# Antibody substitutions against a Nitrospinota DUF2325 protein

The target is a DUF2325 domain-containing protein from Nitrospinota, possibly just one domain of it.

Target sequence: MSVAIIGGLDRLKRSYERECRNRGFDARVFSQRIPNMARRMDGVNRILIFTGTVAHPMVTEAVRVAKENNIPVDRCHSSSISALKRCLSGLI

Starting Fv, numbered sequentially along each chain: VH: QVQLLQGGAGLLKPSETLSLTCAVYGGSVNDYFLSWIRQPPGKGLEWIGEIFDGIVISYNPSLESRISISVDTSKNQVFLRVRFVTAADTAVYFCSGLYYSGPYQIKDDIWGQGTMVTVSS VL: DIVMTQSPLSLPVTPGEPASISCRSSQSLLDNDGVSFLVWYLQKPGQAPHLLIYLASNRFSGVPGRFSGSGSGTDFTLKISRVEVEDVGVYYCMQLLQGPYTFGQGTKLEIK

Predicted starting complex, target first:
């Protein structure tokens, strides 16, 4: 199962990827806006938004991708590893 | 031209639930980053929370345990509920919306007229 | 939370003179593209606020050219090149980088 993580802290990107991998998720982390995020989300099964560390352009792109591809969107209030663990447990 | 029209009368007793509506005319409620913002009499602005396309983006942590923001797409409306109100919740409540035409380009800035909410003591 | 601090809080001006309002954030408002997520609002007496400047320096559509924003990161300035009577009200800076979004305290611009 592939999850796109939208937002969070750059310095924690590898930690987010590791935590997802430990739970059987293949993570794609977008801690910053980049061109063509939609193409980088091909094959994603879930979108998880760290709402406390995301700006409007990132939200707009993620929601557009979700609608076009019928991908569930979940939100996570904090971008800490502890919060990610809780949010990932809710996806199972 | 898109407009926000607020509904509701705002006289409440302590412990009641505040319920406000904001109707979107001339556009879709799901296309705007919609916020609720309040202003106590004679004081500054306080952001309450934001919703986009039916997804709550965040709430002000100081209020989070008592508030909810939701959208009814069929009515093209956004709602604010504040539970267990006190006199400290007395304020003018605004709904506002931002519409982006590109990642760094704002096309619309729209505001409701404001709803005065008074909580008696 | 990102704290936004404005100065001055009260700004009496004579029509035709320039005005300048400072806003400082407790954390950088920059994204990786070097864009500062800082907006300026004006609230005229008895009205809802309306957007003047977004992303620190972009003037919103319909806003007079006498308004300009500058600054980056943590220090921002709104300038009015020549104040007009219609410019009275309370000016707020606000950060939109991350929730909870936070306002400055407001700067009340008055004619005197």

All structures and binding verdicts here come from computation, not experiment.

## Heavy-chain loops and neighbouring light-chain positions

The first mutant combines heavy-chain p.Ile55Arg and p.Val56Leu in CDR-H2. Ile55 packs against target Val73, while Val56 rests on target Arg75 and hydrogen-bonds to it through its backbone. The mutant is a better predicted binder and becomes the parent. Arg55 only grazes the target, but Leu56 reaches target Ile49 and Thr51, and heavy-chain Phe33 and Phe52 pick up target Thr60. The longer leucine may suit this largely nonpolar patch, though either substitution could be responsible.

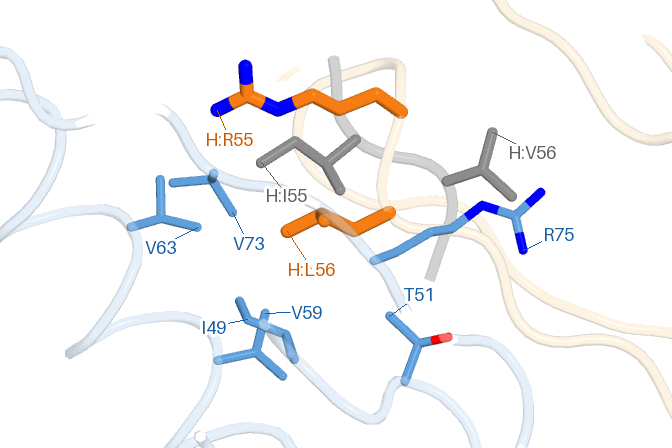
Heavy-chain p.Ile55Arg and p.Val56Leu near target Ile49, Thr51, Val73 and Arg75, with old side chains gray, new ones orange and target residues blue. Dashes in these pictures mark polar contacts in a single prediction; the text follows the consensus of the predictions, so the two can differ.

Next come heavy-chain p.Tyr100Val and light-chain p.Phe37Tyr. Tyr100 packs against and hydrogen-bonds to target His56, and Phe37 lies on target Ala55 and Pro57. This pair underperforms in silico. Tyr37 keeps the phenylalanine's contacts, whereas Val100 trades His56 for target Thr60. Losing both ring and hydroxyl beside the histidine is the likelier cause.

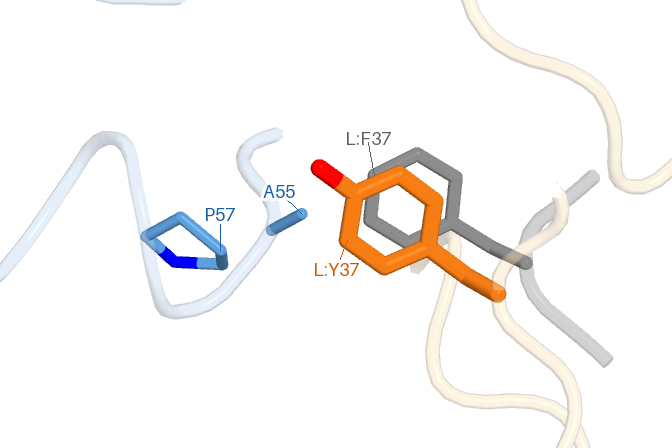
Light-chain p.Phe37Tyr with target Ala55 and Pro57.

Heavy-chain p.Phe33Leu alters a CDR-H1 ring that covers target His56, Val59 and Thr60. It comes with light-chain p.Asp33Val, where the aspartate just brushes target Arg33. The result is a large predicted loss. The complex cannot be modelled reliably, so there are no new contacts to explain it.

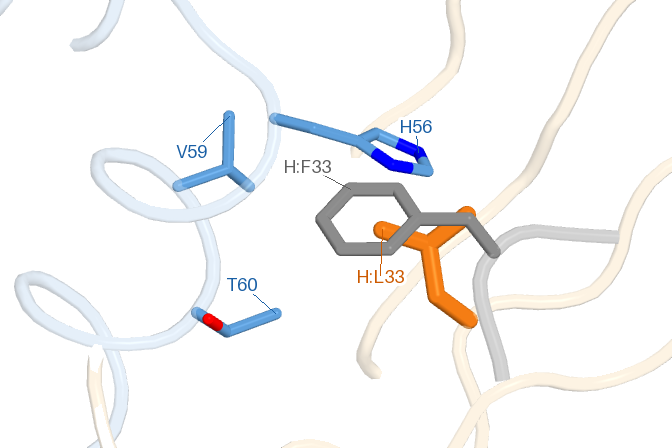
Heavy-chain p.Phe33Leu with target His56, Val59 and Thr60.

Heavy-chain Asp53 forms a salt bridge with target Lys67, and light-chain Leu96 skims target Ala55. Replacing them through p.Asp53Ala and p.Leu96Ile is predicted to be strongly deleterious. Ala53 makes no consistent contact and Ile96 remains peripheral, which points to the missing charge pair.

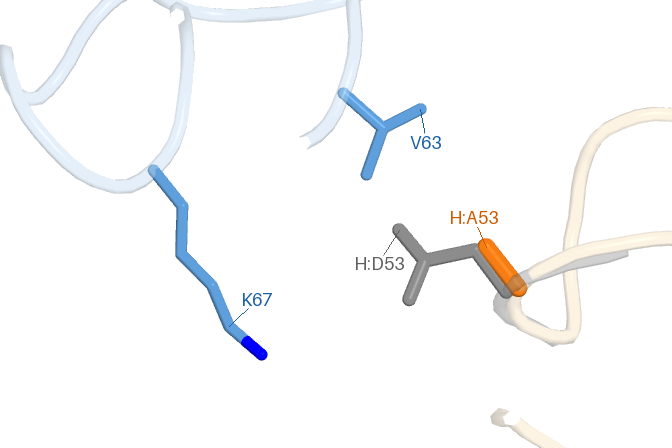
Heavy-chain p.Asp53Ala with target Val63 and Lys67.

On the light chain, p.Asn32Ser changes a residue lying against target Gln32, and p.Gly99Phe changes one that shares a backbone hydrogen bond with target Gly52. The mutant is inferior by the score. Ser32 still meets Gln32. Phe99 packs against target Thr51 and Gly52 without the bond, and heavy-chain Leu56 and Ile57 lose their Thr51 contacts. A bulky ring may keep the backbones from approaching closely.

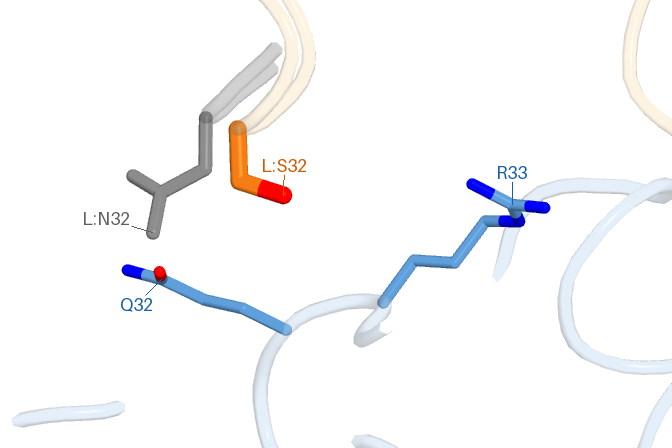
Light-chain p.Asn32Ser with target Gln32 and Arg33.

Heavy-chain p.Phe33Ile revisits the ring on target His56, Val59 and Thr60, alongside heavy-chain p.Leu98Phe at a residue marginally touching His56. This is a far poorer predicted binder. No trustworthy pose emerges, leaving the cause open.

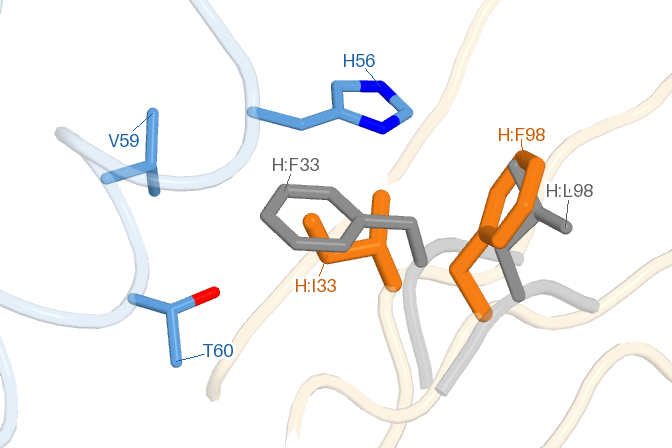
Heavy-chain p.Phe33Ile and p.Leu98Phe near target His56, Val59 and Thr60.

Heavy-chain p.Phe33Leu, at that same ring, is now paired with light-chain p.Leu97Val, whose leucine grazes target Val54 and Ala55. It underperforms badly in silico. Leu33 keeps target His56 and Thr60 but loses Val59, heavy-chain Glu50 stops packing against His56, and Val97 meets target Arg33. Large losses with three different partners suggest that an aliphatic side chain cannot replace the broad face of Phe33.

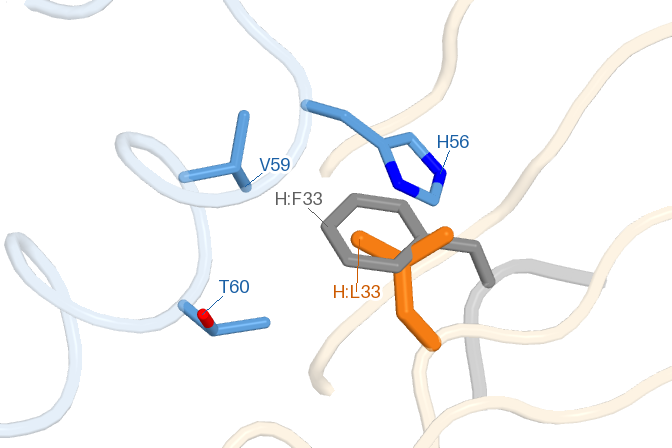
Heavy-chain p.Phe33Leu beside target His56, Val59 and Thr60.

Heavy-chain p.Glu50Tyr replaces a glutamate that packs against and hydrogen-bonds to target His56, while light-chain p.Leu96Arg replaces the leucine skimming target Ala55. The parent remains superior by the score. Tyr50 keeps the packing without the bond, and Arg96 hardly engages. New hydrogen bonds from heavy-chain Ser58 and Tyr59 apparently do not make up for the carboxylate.

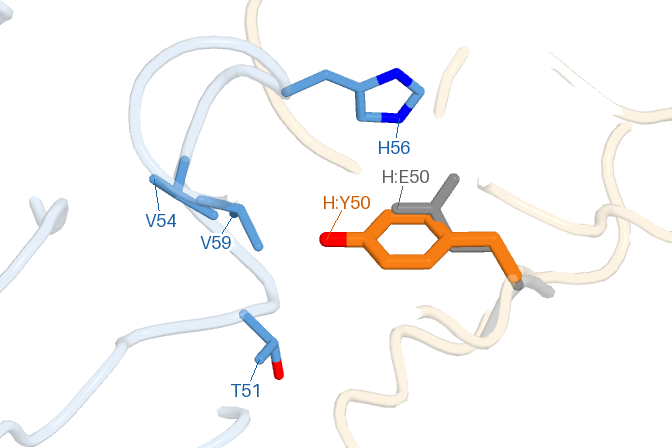
Heavy-chain p.Glu50Tyr with target Thr51, Val54, His56 and Val59.

## Around target Arg33, Lys67 and Arg75

Heavy-chain Pro103 in CDR-H3 packs against target Arg33, and light-chain Phe37 against target Ala55 and Pro57. Introducing p.Pro103Met and p.Phe37Asp gives a predicted gain, and both are carried forward. Met103 extends across target Arg33, Met37, Pro57, Met58 and Glu61. Its backbone, which has the amide hydrogen that proline lacks, also hydrogen-bonds to Arg33. Light-chain Asp37 and Asp31 both form salt bridges with that arginine. Wider packing and complementary charge could each contribute.

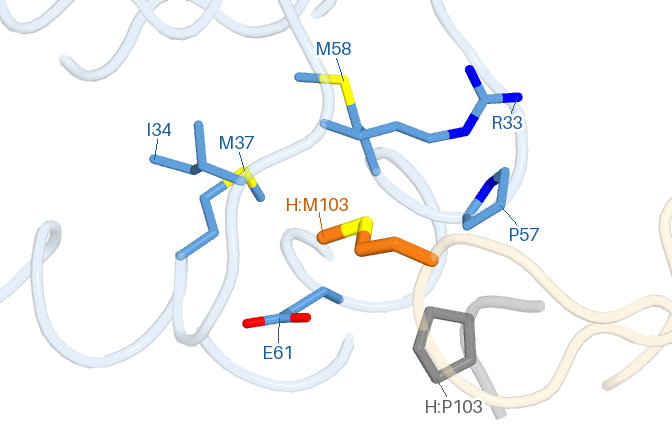
Heavy-chain p.Pro103Met among target Arg33, Ile34, Met37, Pro57, Met58 and Glu61.

Heavy-chain p.Glu50Asp shortens the acid bonded to target His56, and heavy-chain p.Asp53Lys reverses the charge of the residue that touches target Val63 and pairs with Lys67. Together they are predicted to be highly deleterious. Asp50 keeps the hydrogen bond but loses the packing. Lys53 retains only Val63, and probably faces repulsion from Lys67.

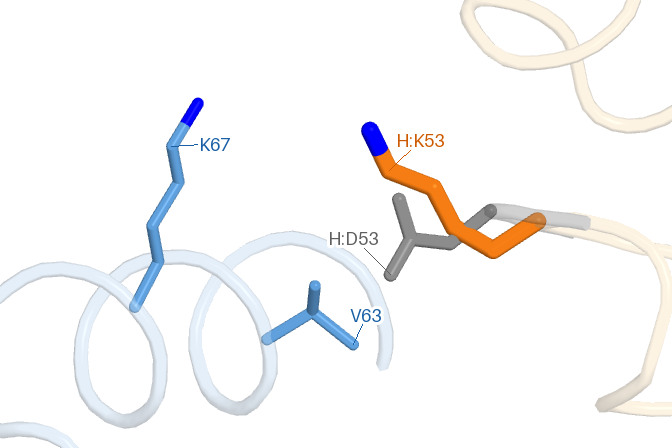
Heavy-chain p.Asp53Lys with target Val63 and Lys67.

The following mutant carries heavy-chain p.Ile57Thr and light-chain p.Asp33Asn. In the parent, the Ile57 backbone hydrogen-bonds to target Arg75, and Asp33 packs against target Gln32 and Arg33, forming a salt bridge with the latter. The mutant outperforms in silico and takes over as parent. Thr57 bonds to Arg75 through its hydroxyl and to target Thr51 through its backbone. Asn33 bonds to the Arg33 backbone, and light-chain Asn32 gains a bond to target Asp10. These polar contacts seem to outweigh the lost salt bridge, perhaps because light-chain Asp37 already supplies one.

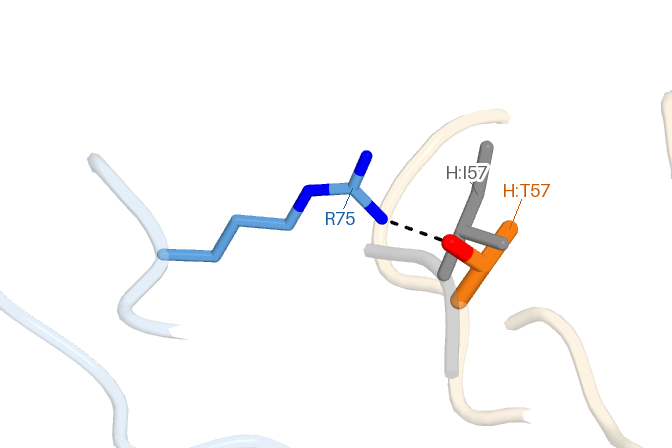
Heavy-chain p.Ile57Thr with target Arg75.

Light-chain p.Asp31Leu and p.Asp37Gln remove two acids: Asp31 now only grazes target Gln32 and Arg33, while Asp37 holds the salt bridge to Arg33. A large predicted loss follows. Leu31 settles on target Ala55, Gln37 makes only faint contacts, and heavy-chain Met103 lets go of Arg33. Negative charge here may help hold the arginine in place for both chains.

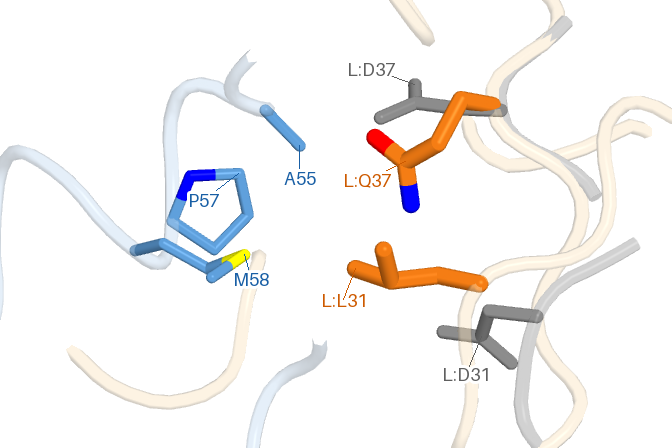
Light-chain p.Asp31Leu and p.Asp37Gln near target Ala55, Pro57 and Met58, with the parent overlaid on the mutant's pose.

## CDR-H3, CDR-H2 and light-chain position 37

Heavy-chain p.Tyr100Glu replaces the tyrosine that bonds to target His56 and covers both it and Pro57. Light-chain p.Asp37Trp replaces the salt-bridge partner of target Arg33. The mutant is far inferior by the score. Glu100 preserves the His56 contacts but not Pro57, where Trp37 now packs. Heavy-chain Met103 loses target Met37, Pro57 and its bond to Arg33, so the indole may crowd it as well as removing a charge.

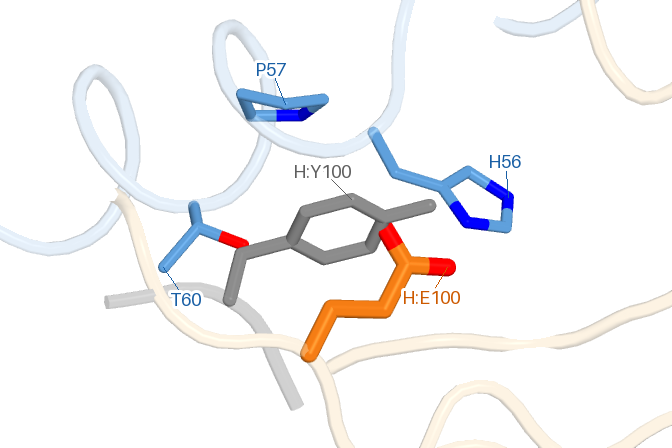
Heavy-chain p.Tyr100Glu with target His56, Pro57 and Thr60.

In CDR-H2, heavy-chain p.Asp53Leu changes the acid contacting target Val63 and Lys67, and p.Arg55Tyr changes a residue that brushes target Arg75. This makes a much poorer predicted binder. Leu53 keeps Val63, and the Tyr55 backbone bonds to Arg75, but the salt bridge is gone. Alanine, lysine and leucine at position 53 all accompany large losses, implicating the negative charge.

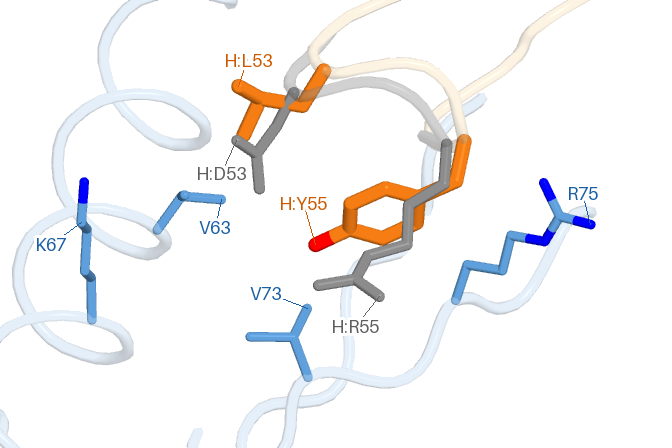
Heavy-chain p.Asp53Leu and p.Arg55Tyr with target Val63, Lys67, Val73 and Arg75.

Heavy-chain p.Glu50Ser and p.Met103Ile alter the glutamate on target His56 and the methionine spanning target Arg33, Met37, Pro57, Met58 and Glu61. The predicted loss is large. Ser50 scarcely reaches His56, and Ile103 gains target Ile34 but loses both target methionines. Light-chain Gly99 also loses its bond to target Gly52. Both new side chains may simply be too short.

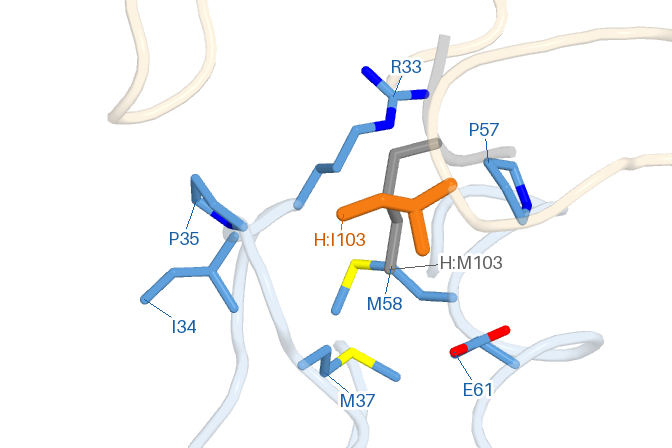
Heavy-chain p.Met103Ile among target Arg33, Ile34, Met37, Pro57, Met58 and Glu61.

Heavy-chain p.Leu56Val restores the starting residue where leucine now sits loosely among target Ile49, Thr51, Val59, Val63, Val73 and Arg75. It comes with heavy-chain p.Gly102Arg, at a glycine grazing target Pro57. The mutant strongly underperforms in silico. Val56 packs against Val59, and Arg102 finds no stable partner. Heavy-chain Thr57 loses its bond to Thr51, and Met103 releases target Arg33. An arginine may distort CDR-H3 or repel Arg33, though the valine could also contribute.

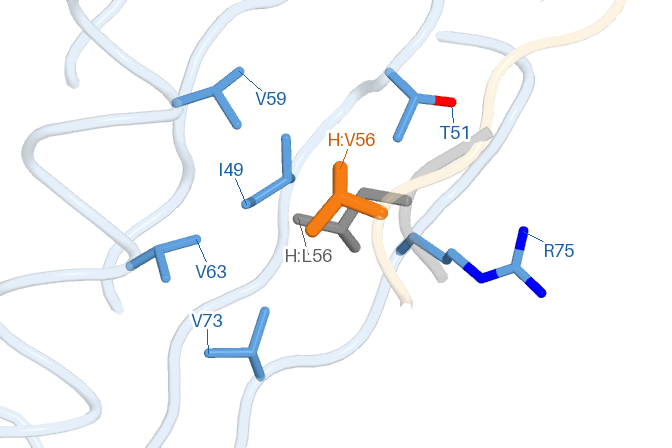
Heavy-chain p.Leu56Val among target Ile49, Thr51, Val59, Val63, Val73 and Arg75.

Heavy-chain p.Tyr100Phe removes the hydroxyl bonded to target His56, and light-chain p.Asp37Ser removes the carboxylate paired with target Arg33. The combination is predicted to be deleterious. Phe100 still covers target His56 and Pro57, while Ser37 only skims Arg33. With the ring's packing preserved, the lost polar interactions are the likely cost.

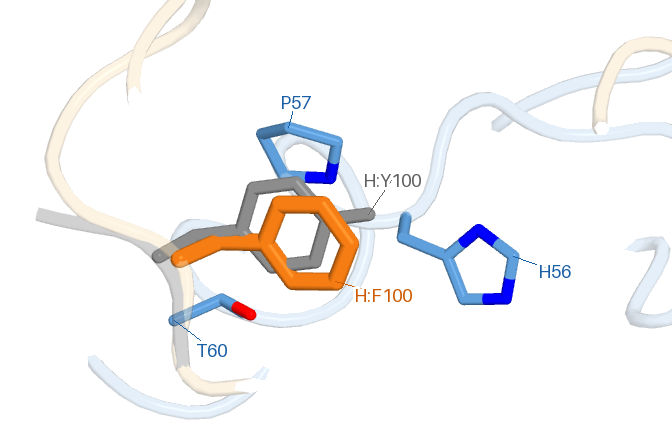
Heavy-chain p.Tyr100Phe with target His56, Pro57 and Thr60.

## What the target wants from a binder

The best design carries heavy-chain p.Ile55Arg, p.Val56Leu, p.Ile57Thr and p.Pro103Met, plus light-chain p.Asp33Asn and p.Phe37Asp. It is a far better predicted binder than the starting Fv, with a confidently modelled interface.

Its sequence is: VH: QVQLLQGGAGLLKPSETLSLTCAVYGGSVNDYFLSWIRQPPGKGLEWIGEIFDGRLTSYNPSLESRISISVDTSKNQVFLRVRFVTAADTAVYFCSGLYYSGMYQIKDDIWGQGTMVTVSS VL: DIVMTQSPLSLPVTPGEPASISCRSSQSLLDNNGVSDLVWYLQKPGQAPHLLIYLASNRFSGVPGRFSGSGSGTDFTLKISRVEVEDVGVYYCMQLLQGPYTFGQGTKLEIK

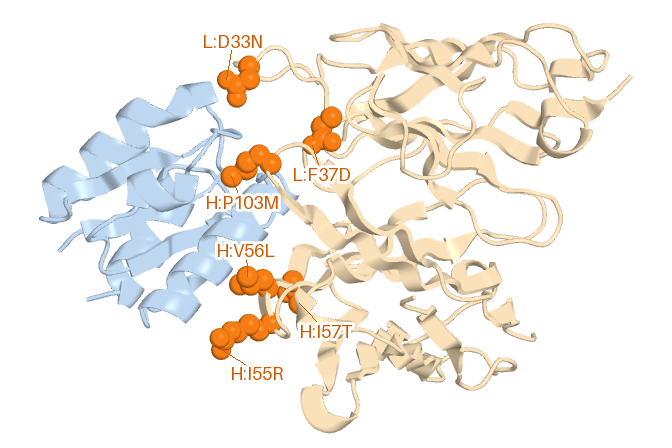
The final complex, with the target pale blue, the binder pale orange and side chains that differ from the start as orange spheres.

Substitutions come in pairs, so preferences at single positions are inferences. Around target His56, the predictions favor rings and hydrogen-bond partners: heavy-chain Phe33, Glu50 and Tyr100, supported by light-chain Tyr101. Heavy-chain Phe52 covers nearby target Val59, Thr60 and Val63.

They also favor acids facing two basic residues, with heavy-chain Asp53 at target Lys67 and light-chain Asp37 at target Arg33. Heavy-chain position 103 suits a long, flexible hydrophobe that reaches target Met37 and Met58. Small polar residues suit the edges, namely heavy-chain Thr57 at target Arg75 and light-chain Asn32 and Asn33 near target Gln32 and Arg33.

The predictions argue against aliphatic replacements for heavy-chain Phe33, removing either salt-bridging acid, shortening heavy-chain Glu50 or Met103, and adding bulk at light-chain Gly99 or heavy-chain Gly102.